The target is a tetratricopeptide repeat-containing protein from Halovenus.

Target sequence: MSHDSPPDVTAVLGQLLSAGQQAAEDGDTETALSTVESAERVISNKVPNEHERKRLLHGCQRVRAHLGPDGTGDGAVAAEYLAAMERQVGEE

Starting nanobody, numbered sequentially along its chain: QVQLQESGGGLVQPGGSLRLSCAASGDVSTITEIGWYRQSPGKQRELVATIDSGGYAFHVYSVKGRFTISRENAKNAWYLQMNSLKPEDTGVYYCHALRRRSGHSWGQGTQVTVSS

Predicted complex (target, then binder):
Amino acid sequence: MSHDSPPDVTAVLGQLLSAGQQAAEDGDTETALSTVESAERVISNKVPNEHERKRLLHGCQRVRAHLGPDGTGDGAVAAEYLAAMERQVGEE
Amino acid sequence: QVQLQESGGGLVQPGGSLRLSCAASGDVSTITEIGWYRQSPGKQRELVATIDSGGYAFHVYSVKGRFTISRENAKNAWYLQMNSLKPEDTGVYYCHALRRRSGHSWGQGTQVTVSS
């Protein structure tokens, strides 16, 4: 499984990243963070390709860094990052 | 605190190239990511590209293959090489630094105009 994630995993990740984007745009940092945590679990447990898994987990860490604690982060910046990640899900 | 200064914007014909520069000063060791964002007339600011402290670069789909973000560690400087420019690339380009503990710093912006 060195190339692709299964299509259902890709679809779930796309949905999670899109939901996180919406939450971040709405200023709902708590929901955005929770959604990213869910994406991280799916990536860790269901993405078989090591390079894709590491790339996606790194992206999630960057999103967390943009969101910041207690709503002090930049939700608009985080949303743009999540949108860009969503477009790259499943790409190598 | 981190201060960012952009340069390299200007007027260019469609198909042309520009190289934007971002110089950082202050607590530069706290920077974990540098990004380029742009704001076109009448639109919200949007992400263009990022590069983290480990050298991992990320480009949005609309610029992939045309723009390249890079860094010069010795000078605390980052660049956006923009090739094959289109009128829709017109806007004010901002350098953004993400600092440890979720700090954000923005530059003042540099104008890029792509017009015949």

All structures and binding effects here are computed estimates, and none has been tested by experiment.

What happens when the swap T50W puts tryptophan into the binder's CDR2?

Prediction: The design ranks lower than the start. T50 rests against target Y81, whereas the tryptophan version cannot be placed reliably, perhaps because its double ring needs too much room.

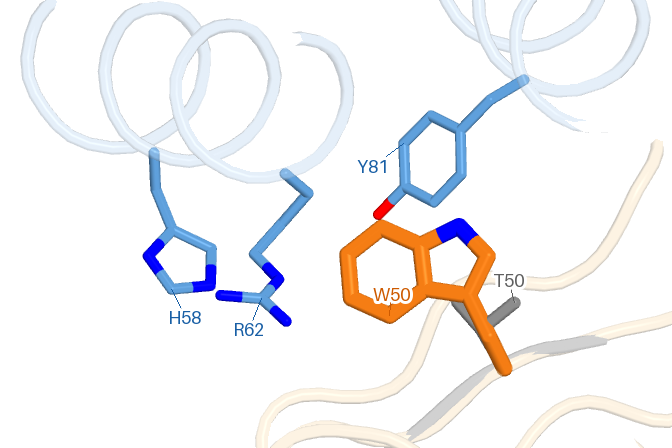
T50W overlaid on the earlier pose, with the old side chain gray, the new one orange, and target H58, R62 and Y81 blue. Only one of the repeated predictions is pictured each time, with dashes for its possible hydrogen bonds; the text goes by what most predictions agree on, which may be fewer bonds.

How does the starting binder respond to T50I and F58Y in CDR2, together with S102Y in CDR3?

Prediction: The modelled interaction gets weaker. Originally T50 meets target Y81, F58 meets target A84 and Q88, and S102 hydrogen-bonds to the backbone of target A65. No dependable pose emerges afterward, and the blame cannot be assigned to one swap.

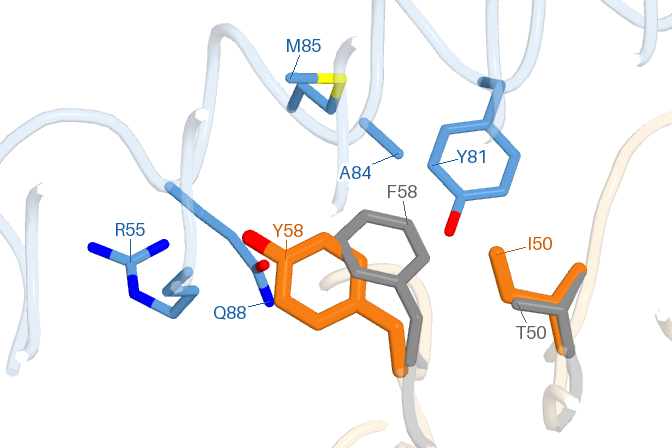
F58Y and T50I overlaid on the earlier pose, near target Y81, A84 and Q88.

What if E33G removes a side chain from CDR1?

Prediction: Predicted affinity is lower. E33 forms a salt bridge with target R62 and a hydrogen bond with target H66. Glycine has no side chain to supply either, which may explain why the binder's placement becomes uncertain.

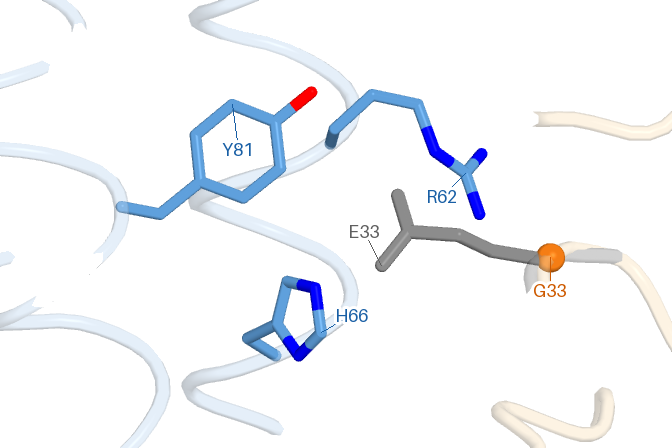
E33G overlaid on the earlier pose, with target R62, H66 and Y81.

And what does E33Q, an amide in place of the acid, do?

Prediction: It also ranks lower. Glutamine keeps glutamate's length and can hydrogen-bond, yet yields no convincing pose. This suggests that the negative charge facing target R62 matters.

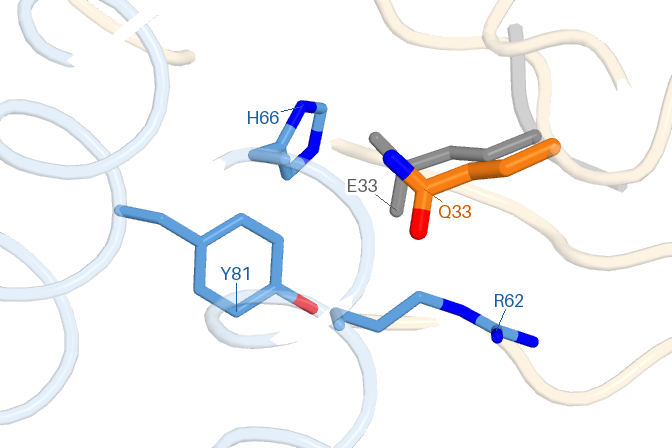
E33Q beside target R62, H66 and Y81.

How does S102H in CDR3 fare?

Prediction: Predicted affinity is much higher, and this becomes the working design. Serine's hydrogen bond to target A65 goes, and histidine only grazes target D70 and T72. The benefit may come from its neighbours, since target D70 now meets binder L98 and hydrogen-bonds with the backbones of binder R101 and G103. Binder Y56 meanwhile leaves target R55.

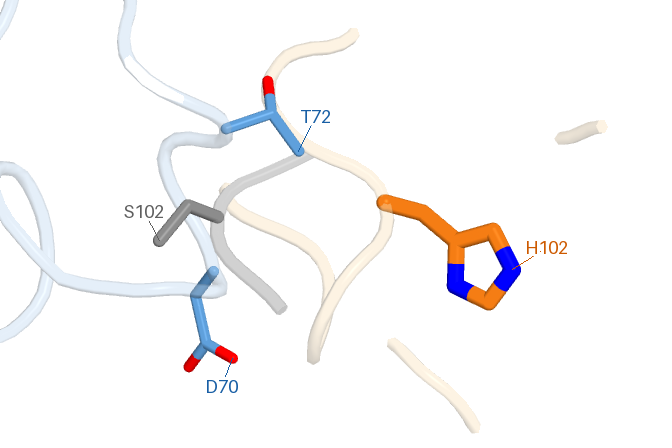
S102H near target D70 and T72, with the old binder overlaid on the new pose.

With H102 in place, what follows from H59E in CDR2?

Prediction: The modelled interaction gets stronger, so the working design takes E59. Histidine only brushes target Q88; after the swap, E59 makes a backbone hydrogen bond to target R55, which binder F58 also contacts. An acid may suit the surroundings of an arginine, but a backbone bond alone does not explain the preference.

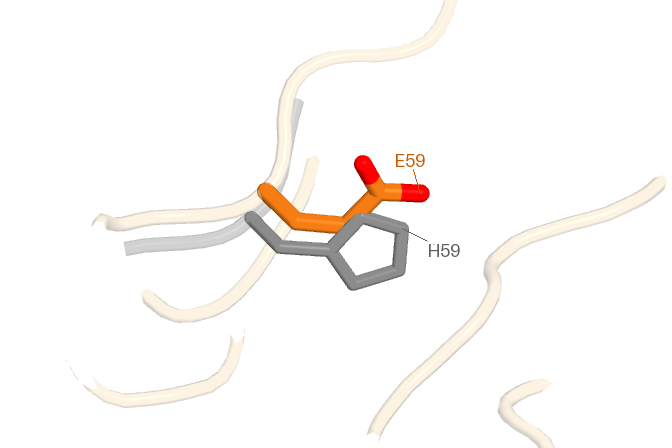
H59E, with no target residue near enough to be drawn.

What does Y56R, trading a CDR2 ring for a positive charge, bring?

Prediction: This ranks lower than the working design and is set aside. Both side chains lie against target H58, so the cause may be elsewhere. Binder L98 and G103 lose contacts with target D70, and binder H104 leaves target D74, apparently outweighing new packing by binder F58 and L98.

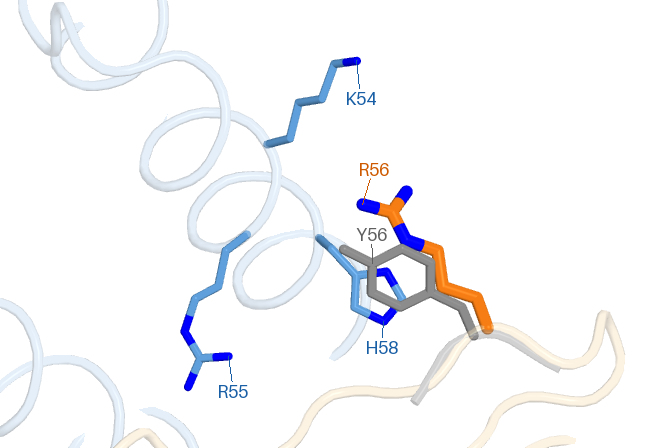
Y56R with target K54, R55 and H58.

What if Y56R comes with H102A and H104R in CDR3?

Prediction: Predicted affinity is higher, and all three swaps enter the working design. In a shifted pose, R56 keeps target H58 and adds a backbone hydrogen bond to target R62, while A102 settles against target T72. Where H104 touched target D74 and V77, R104 keeps V77 and forms a salt bridge with target E80, which loses its bridge to binder R45. Binder E33 and Y37 gain hydrogen bonds to target Y81 and E80, respectively. Since Y56R alone ranks lower, the CDR3 swaps probably contribute, though neither is isolated.

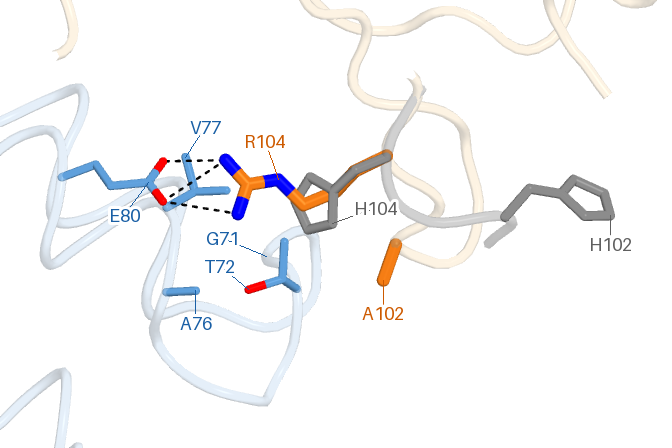
H104R and H102A near target T72, V77 and E80, with the old binder overlaid on the new pose.

What is the effect of F58L in CDR2?

Prediction: The modelled interaction gets much weaker. F58 now nestles among target G59, Y81, A84 and M85, and with leucine no reliable pose is found. A smaller, branched side chain probably cannot fill this largely nonpolar patch as a flat ring does.

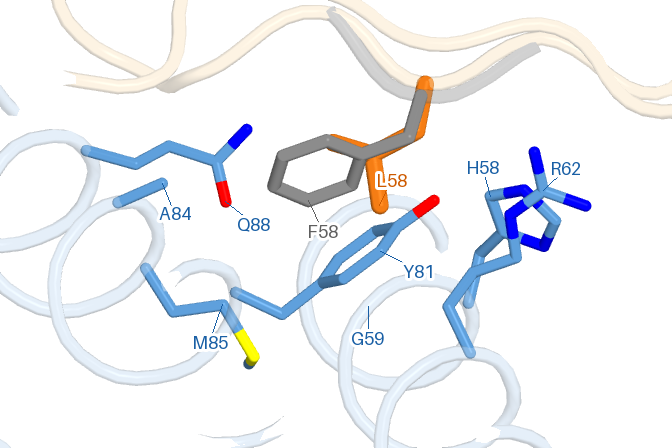
F58L overlaid on the earlier pose, among target G59, Y81, A84 and M85.

How does a design combining F58M, A102G and R104Y compare?

Prediction: It ranks far lower, with no trustworthy placement. It gives up the ring beside target Y81, the methyl group at target T72 and the charge facing target E80. Any of these could contribute.

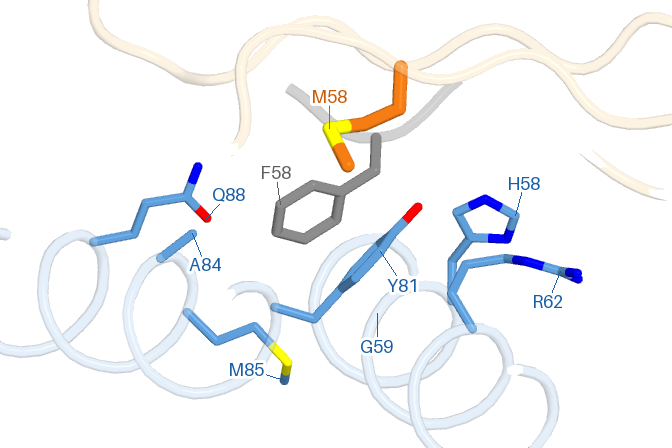
F58M from the combined design, with target G59, Y81, A84 and M85.

What about F58L with A102L and R104K?

Prediction: Predicted affinity is much lower. Lysine could in principle pair with target E80 as arginine does, but the pose is too uncertain to tell. F58L is very costly alone, so we learn little about the other two swaps.

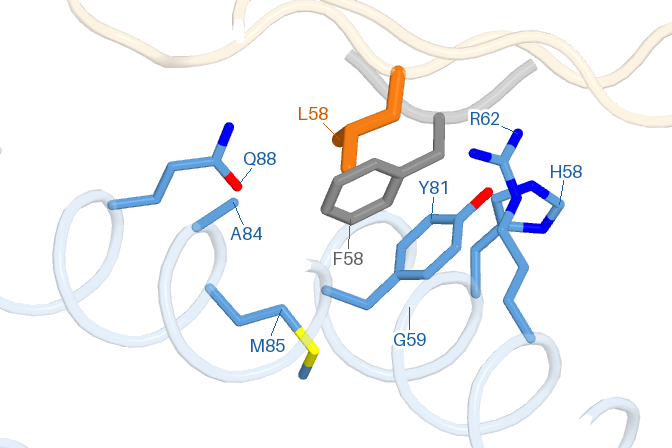
F58L from the combined design, with target G59, Y81, A84 and M85.

What happens with R104M by itself?

Prediction: The design ranks far lower. Arginine lies against target V77 and pairs with target E80; methionine is long but uncharged, and leaves the binding mode unresolved. Nonpolar bulk seems a poor substitute for that salt bridge.

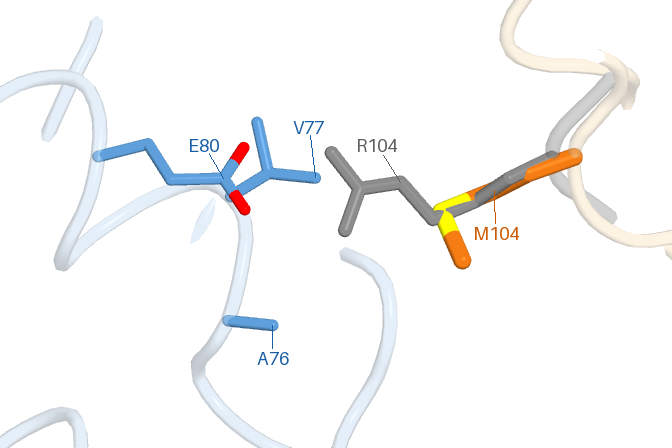
R104M overlaid on the earlier pose, near target A76, V77 and E80.

What does adding a hydroxyl through F58Y do?

Prediction: The modelled interaction gets weaker. Tyrosine keeps target G59 and Y81 and reaches target H58, but leaves target A84 and M85. Binder framework residues E46 and L47 also lose contacts with target R87. Keeping a ring appears less costly than using leucine, though the polar hydroxyl may fit this patch poorly.

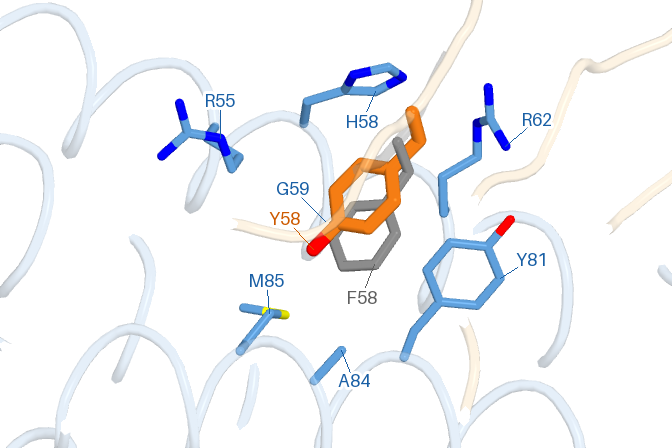
F58Y among target H58, G59, Y81, A84 and M85.

How does E33D, a shorter acid in CDR1, perform?

Prediction: Predicted affinity is far lower. Aspartate retains the salt bridge to target R62 but loses glutamate's hydrogen bonds to target H66 and Y81. The pose moves, and binder T50, D52 and A57 lose contacts too. Taken with the glycine and glutamine designs, this implies that both charge and reach matter.

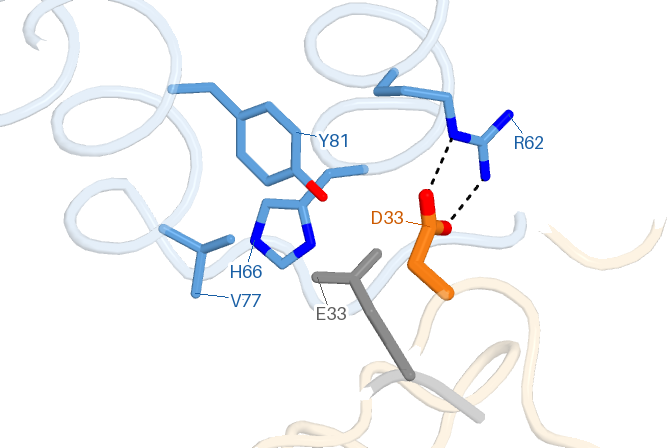
E33D with target R62, H66 and Y81.

What comes of enlarging a CDR3 side chain with L98F?

Prediction: The design ranks about the same, and the working design keeps leucine. L98 only skims target H66 and T72, while phenylalanine presses against both and against target G71. Losses elsewhere may cancel that gain, including the salt bridge from binder D52 to target R62.

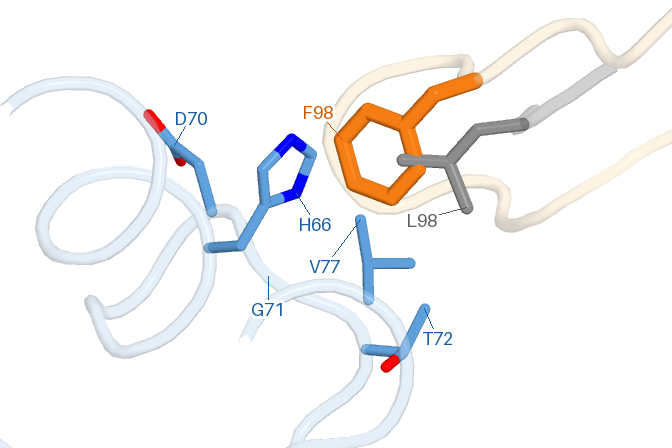
L98F near target H66, G71 and T72.

Where does F58M land on its own?

Prediction: It ranks much lower. Phenylalanine's packing against target G59, Y81, A84 and M85 gives way to an undefined pose. Methionine is hydrophobic, like leucine, so ring shape appears to matter beyond hydrophobicity alone.

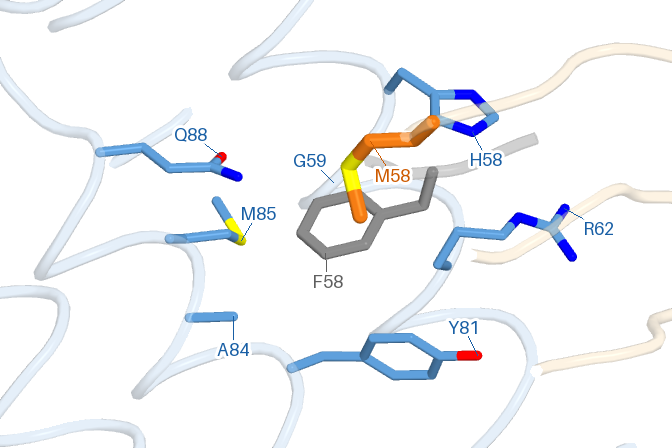
F58M with target G59, Y81, A84 and M85.

And what if L98T puts a small polar residue in CDR3?

Prediction: Predicted affinity is lower. Threonine contacts target H66 and T72 more fully than leucine does, so local packing does not explain the result. The binder shifts, and its E46 and L47 lose their hold on target R87, which may be the cost.

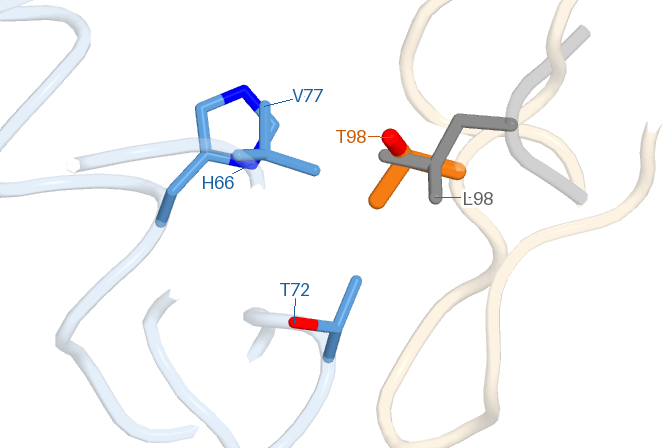
L98T near target H66, T72 and V77.

The best design overall carries Y56R, H59E, S102A (by way of histidine) and H104R. It ranks far higher than the start, and its interface is modelled with confidence.

Its sequence: QVQLQESGGGLVQPGGSLRLSCAASGDVSTITEIGWYRQSPGKQRELVATIDSGGRAFEVYSVKGRFTISRENAKNAWYLQMNSLKPEDTGVYYCHALRRRAGRSWGQGTQVTVSS

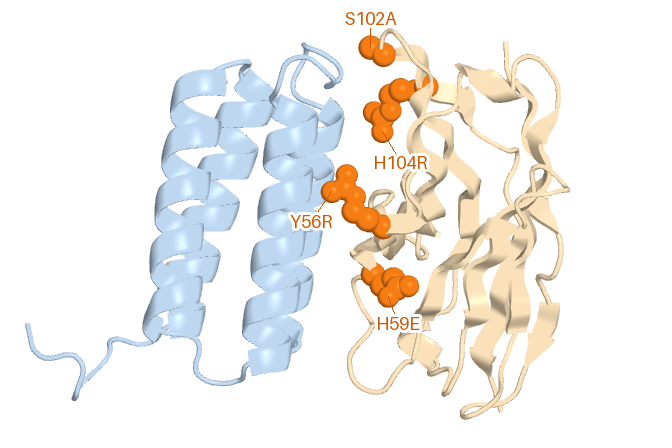
The final complex, with the target pale blue, the binder pale orange and the side chains that differ from the start as orange spheres.

What, then, does this target want from a binder? The predictions favor glutamate at binder position 33, charged to pair with target R62 and long enough to reach target H66 and Y81. They favor phenylalanine at 58, against target G59, Y81, A84 and M85, and arginine at 104, lying along target V77 and pairing with target E80.

Around these, the best model uses binder T50 and D52 at target R62, R56 at target H58, the E59 backbone at target Q88, and A102 at target T72. The framework joins in, with Y37 at target E80 and both E46 and L47 at target R87. Binder position 98 accepts leucine or phenylalanine.

The predictions argue against shortening or neutralizing binder E33, replacing F58 with leucine, methionine or tyrosine, and putting methionine at 104, tryptophan at 50 or threonine at 98. They also suggest judging each swap across the whole interface, because a new local contact can come with losses elsewhere.